The surface this binder covers is an exposed beta sheet, flanked by a helix on one side and a loop on the other. It belongs to bS6, a protein of the small ribosomal subunit, here from Arcobacter.

Here is the target: MSKIKHYETMFILKPTLTDEETVAQIDTIRGIIEKNGGEIISADNVGQRELAYEIEKCKRGYYYVIYFQGNPAGIAEIERNYRMNENLIRFIFIKYDSKKEVASWTKMSDEAAKKANK

And here is our starting binder, with three helices and a short tail: QSELFKKILKKFAKKGKSLSEEQQKKFNEIVKNFREKLRNSDDDDDSLALAREFMIHIFALIPQ

All structures and binding effects we discuss come from computer prediction, not from the bench. Each mutant carries substitutions in the binder and is compared with the baseline, the best design so far.

We begin with K26R+I56V, which is expected to be a weaker binder. The binder's Ile56 lies against the target's Met10 and Tyr63, with a backbone hydrogen bond to the tyrosine. Valine keeps only the Tyr63 packing, so it may be too short. Position 26 hardly reaches the target either way.

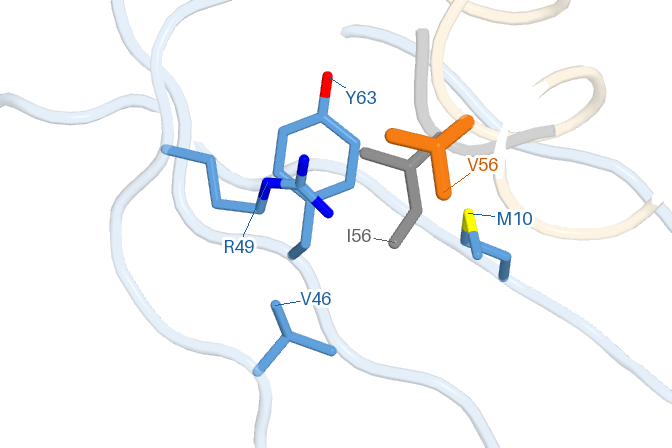
I56V beside the target's Met10, Arg49 and Tyr63, with the old side chain gray, the new one orange and target residues blue. Here and below, any dashes link polar atoms that lie close in one sampled model; the discussion ignores those that don't recur across predictions.

With R52F+P63F, predicted affinity falls sharply, and no reliable complex emerges. The binder's Arg52 had a salt bridge to the target's Glu8 and a hydrogen bond to its Tyr67. Phenylalanine can make neither, a plausible cause, though the tail changes too.

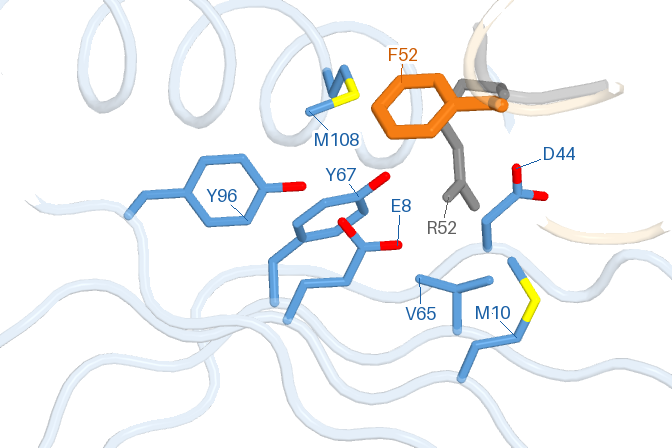
R52F laid onto the earlier pose, near the target's Glu8, Asp44 and Tyr67.

E3F+L48F leaves predicted affinity about level. Phe3 settles against the target's Lys100 and Glu101, and Phe48 adds its Ser104 to the existing Lys107 contact. Losses elsewhere, including the salt bridge from binder Glu53 to target Arg49, may offset this.

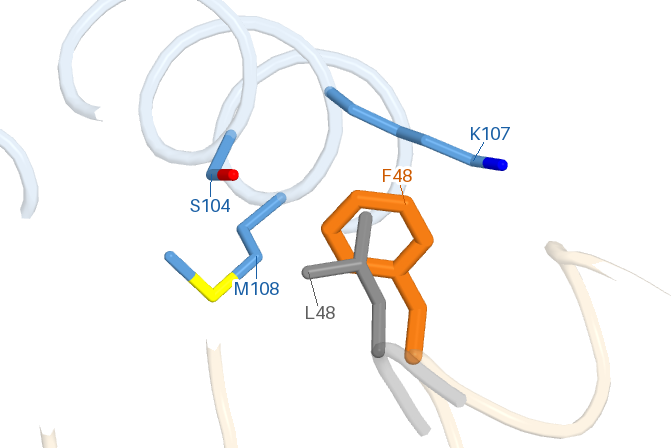
L48F with the target's Ser104, Lys107 and Met108.

Q23R+E53W+I62D is predicted to destabilize the complex severely, leaving its arrangement uncertain. The binder's Gln23 had touched the target's Tyr53, Glu53 had paired with its Arg49, and the backbone of Ile62 had bonded to its Arg90. We cannot tell which disturbance matters.

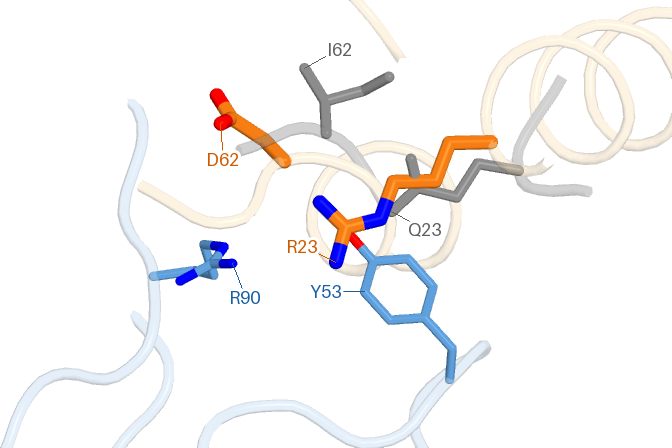
I62D and Q23R with the target's Tyr53 and Arg90.

For F59L+A60P, predicted affinity rises. In the third helix, Leu59 keeps most of phenylalanine's contacts, including the target's Met10, Ile12 and Ile92. Ala60 touched only the target's Leu51, whereas proline also reaches Ile12, Tyr53 and Ile55, and its backbone bonds to Arg90. Together they seem to fit this hydrophobic patch better, and this mutant becomes the baseline.

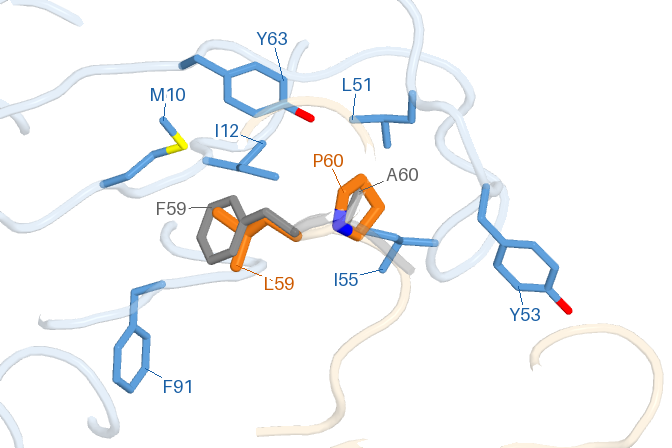
F59L and A60P among the target's Met10, Ile12, Leu51, Tyr53 and Ile55.

I62L+Q64W is expected to hurt. Leu62 keeps the backbone bond to the target's Arg90 and adds packing on its Ile92. Trp64 spreads over more surface but gives up glutamine's hydrogen bonds with the target's Arg83 and the backbone of its Phe91. The extra bulk may not repay those bonds.

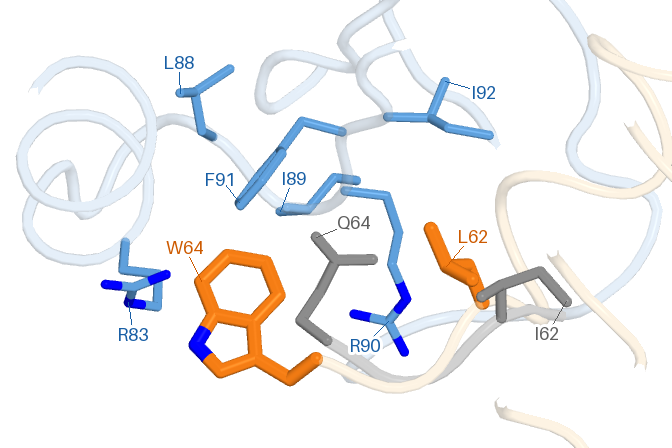
Q64W and I62L near the target's Arg83, Arg90, Phe91 and Ile92.

The predicted effect of E3S+K7F+K37N is neutral. In the first helix, Phe7 gains the target's Tyr96 but loses lysine's salt bridge to Glu101 and hydrogen bond to the Lys95 backbone, perhaps an even trade. Ser3 lets go of the target's Lys100, and position 37 stays clear of the interface.

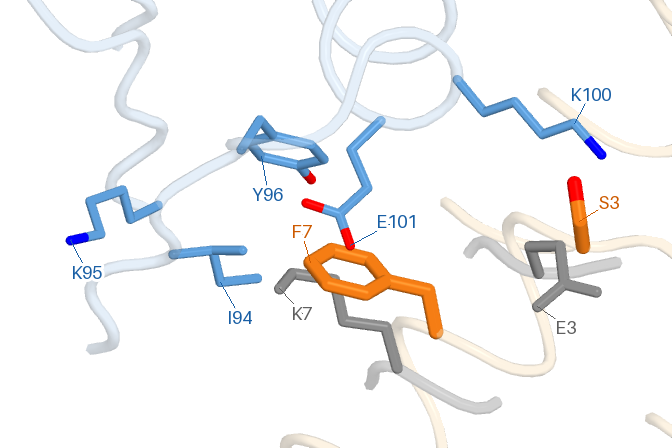
K7F and E3S with the target's Ile94, Tyr96, Lys100 and Glu101.

L59W+Q64E is expected to be a much weaker binder. Trp59 adds the target's Phe11 and Tyr63 to leucine's contacts, but so large a ring may crowd the site. Glu64 loses glutamine's hydrogen bonds and only skims the target's Arg90 and Phe91. Either could be responsible.

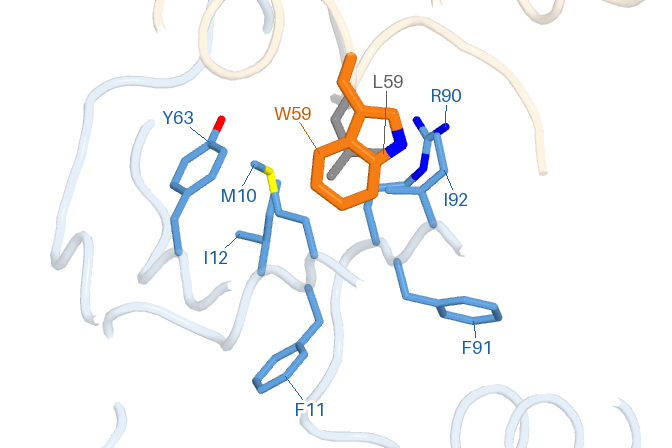
L59W among the target's Met10, Phe11, Ile12, Tyr63 and Ile92.

K26M+I30Y, in the second helix, has a strongly negative predicted effect. Met26 loosens lysine's contact with the target's Ala52 and Tyr53, while Tyr30 presses on Ala52, which isoleucine only brushed. These modest changes do not explain so large a drop.

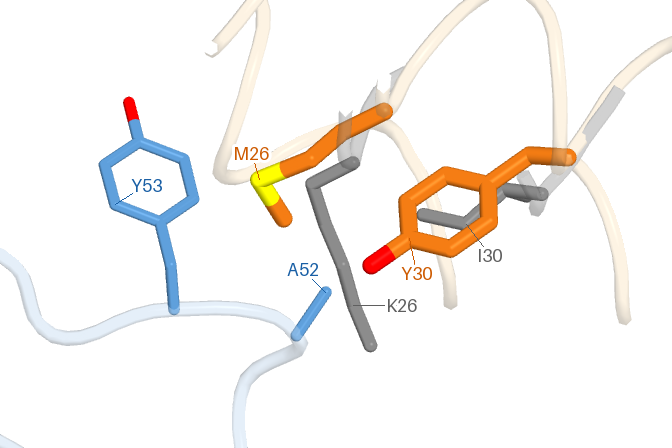
K26M and I30Y beside the target's Ala52 and Tyr53.

With K7M+K26V+R52K, predicted affinity holds steady. In the baseline, the binder's Arg52 pairs with both Glu8 and Asp44 of the target. Lysine keeps the Asp44 bridge, suggesting that positive charge supplies much of what is needed. Met7 trades polar bonds for packing on the target's Tyr96, and Val26 retains its Tyr53.

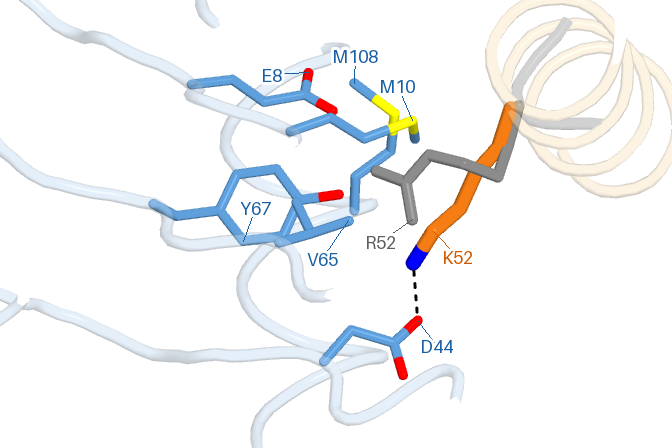
R52K near the target's Glu8, Asp44 and Tyr67.

K7R+K26E+M55A is expected to hurt badly. Arg7 reproduces lysine's contacts, so suspicion falls on the other substitutions. Glu26 leaves the target's loop, and Ala55 keeps the target's Met10 but cannot reach Ile94 as methionine did, probably leaving a gap over the sheet.

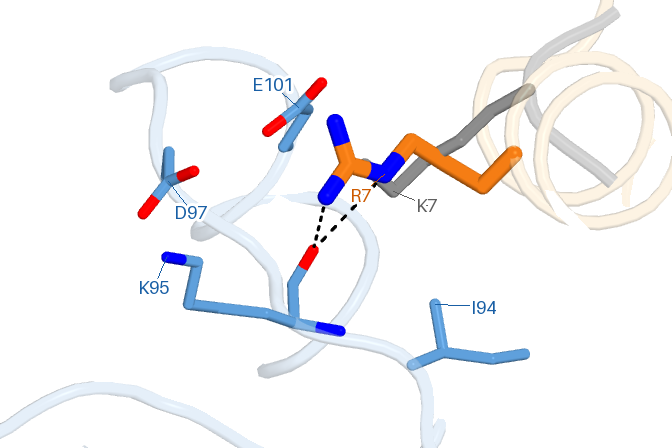
K7R with the target's Ile94, Lys95 and Glu101.

Predicted affinity drops steeply for D44R+L61K, and the binder cannot be placed with confidence. Its Leu61 had rested on the target's Tyr53, and its Asp44 lay at the edge of the target's Lys107. Charging a hydrophobic contact could be costly, as could bringing positive charges together.

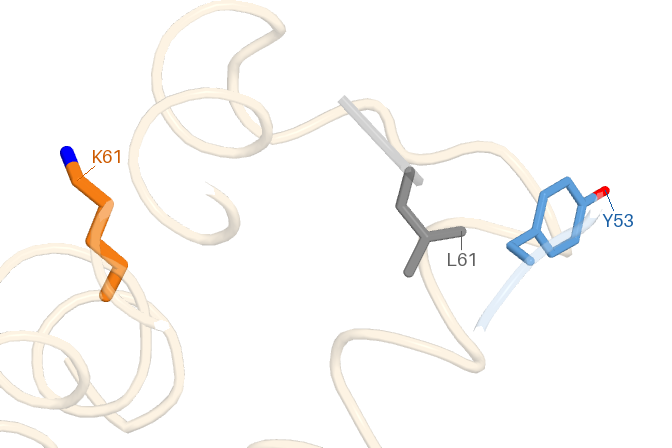
L61K laid onto the earlier pose, beside the target's Tyr53.

R52K+P60A is expected to bind about as well as the baseline. Lys52 again pairs with the target's Asp44, while Ala60 keeps only Leu51 from proline's broad footprint. So the proline appears dispensable here, despite all it touches.

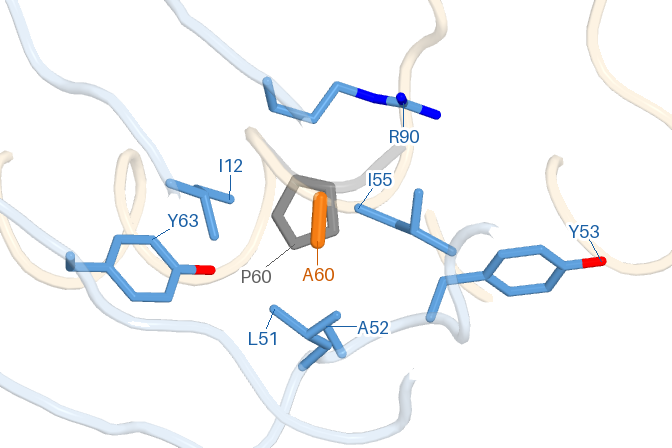
P60A near the target's Ile12, Leu51, Tyr53 and Ile55.

K7F+L48F+A51V is predicted to stabilize the complex. Phe7 exchanges lysine's polar bonds for a place against the target's Tyr96, keeping Ile94 and Glu101. Phe48 extends leucine's packing along the target's helix to Met108. Position 51 makes no lasting contact before or after. Each phenylalanine appeared earlier in a neutral mutant, so the gain may depend on the combination, or on valine acting within the binder. We carry all three into the new baseline.

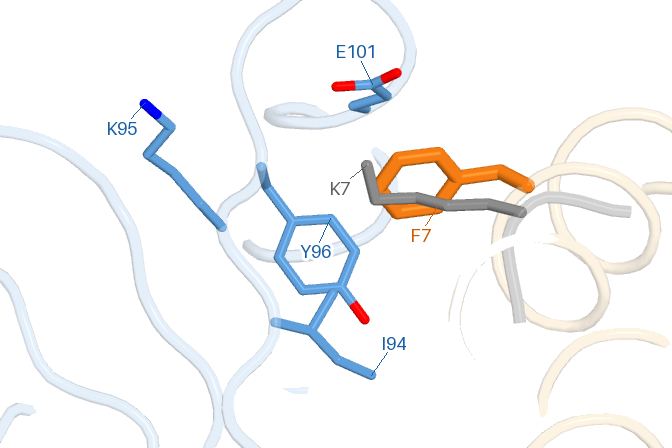
K7F with the target's Ile94, Lys95, Tyr96 and Glu101.

E3S+D43T+I58A makes little predicted difference. Ser3 now forms a hydrogen bond to the target's Lys100, which glutamate only grazed, but an exposed bond like this may be worth little. Positions 43 and 58 stay off the target.

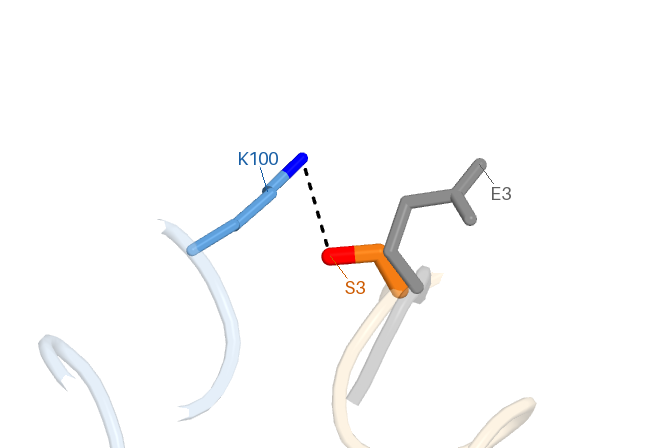
E3S beside the target's Lys100.

For K26V+I58A, the predicted effect is negligible. Valine again keeps the target's Tyr53 and gives up its Ala52, while Ala58 touches no target residue. A long, charged side chain seems unnecessary at binder position 26.

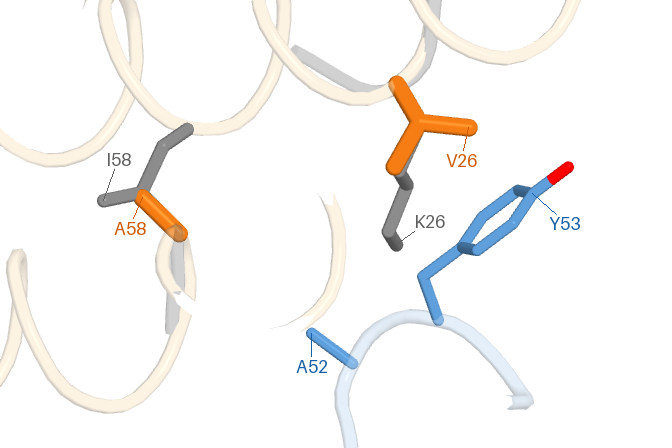
K26V and I58A with the target's Ala52 and Tyr53.

I58A+I62L is expected neither to help nor to hurt. Ala58 stays clear, and Leu62 preserves the backbone bond to the target's Arg90. That points toward Trp64 as the trouble in I62L+Q64W. Yet the binder's Gln64 loses its bond to the target's Phe91 here without a net cost, so that loss alone is an incomplete explanation.

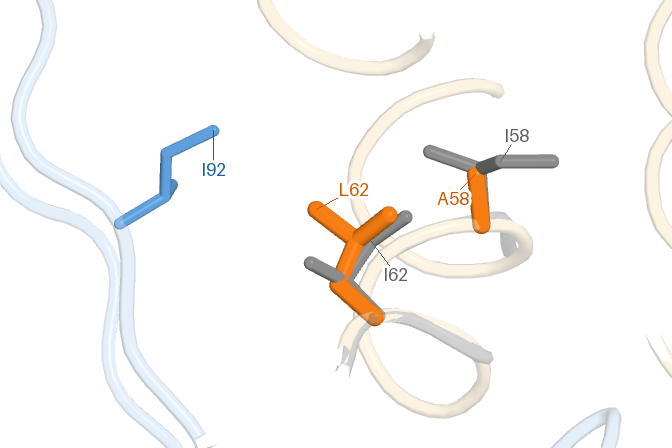
I62L and I58A with the target's Ile92.

With L4N+L59V, the predicted effect is negative. Asn4 gains a hydrogen bond to the target's Ser104 but loses leucine's contact with Met108. Val59 keeps the target's Met10 and Ile92 while falling short of Ile12, Arg90 and Phe91. Both give up hydrophobic packing, the likely cost.

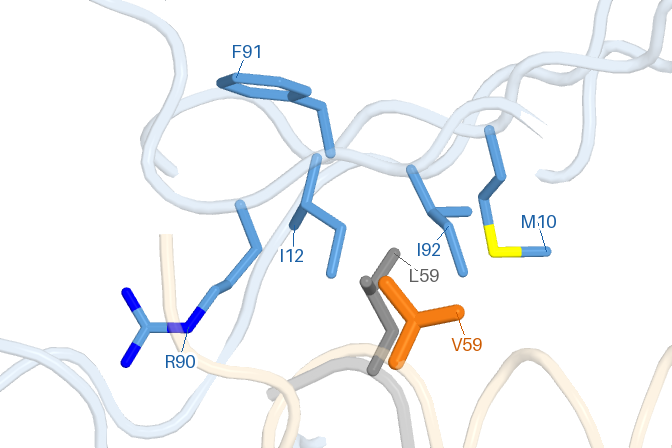
L59V among the target's Met10, Ile12, Arg90, Phe91 and Ile92.

E22K+E53D+I56M leaves predicted affinity essentially unchanged. Met56 keeps isoleucine's contacts and adds the target's Val46. The shorter Asp53 loses the salt bridge to the target's Arg49, which is either dispensable or compensated for. Position 22 only brushes the target's Tyr53 with either charge.

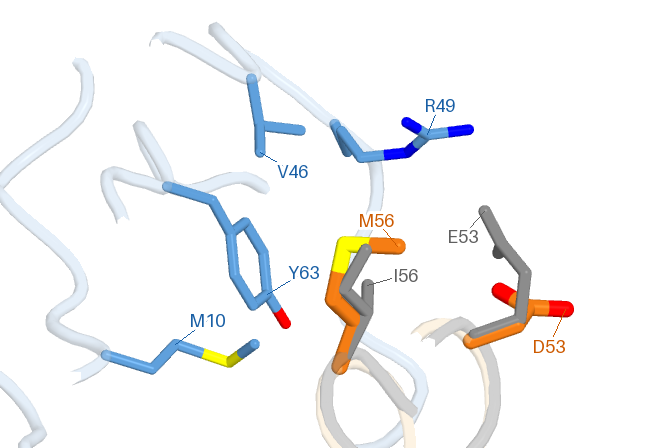
I56M and E53D near the target's Met10, Val46, Arg49 and Tyr63.

Our best design overall, then, is K7F+L48F+A51V+F59L+A60P. It is expected to be a much stronger binder than the starting design, and its interface is modelled with confidence.

Its sequence is: QSELFKFILKKFAKKGKSLSEEQQKKFNEIVKNFREKLRNSDDDDDSFALVREFMIHILPLIPQ

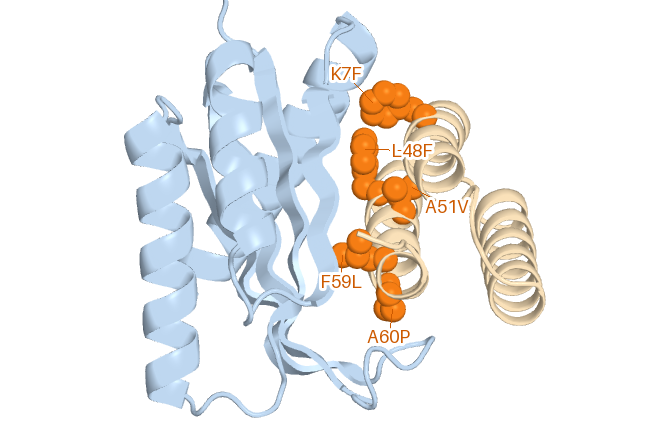
The whole final complex, with the target pale blue, the binder pale orange and side chains that differ from the start as orange spheres.

So what does this target want? With the caution that substitutions always came in groups, the predictions favor medium-sized hydrophobic side chains over the sheet around its Met10, Ile12 and Tyr63. In the binder, that means methionine at 55, isoleucine or methionine at 56, and leucine at 59, with proline or alanine at 60. Toward the target's Tyr96 and the helix bearing Met108, they favor binder Leu4 with phenylalanines at 7 and 48.

The favored polar contacts are a positive side chain at binder position 52, facing the target's Glu8 and Asp44, and a tail that bonds to its Arg90 and Phe91, ending in glutamine. Binder Leu61 is best left on the target's Tyr53, while positions 3 and 58 appear forgiving.

The predictions argue against shrinking binder positions 55, 56 or 59, against tryptophan at 59 or 64, against bulky rings at 30 or 52, and against new charges at 61, 62 or 64. Throughout, touching more of the target is not enough by itself to raise predicted affinity.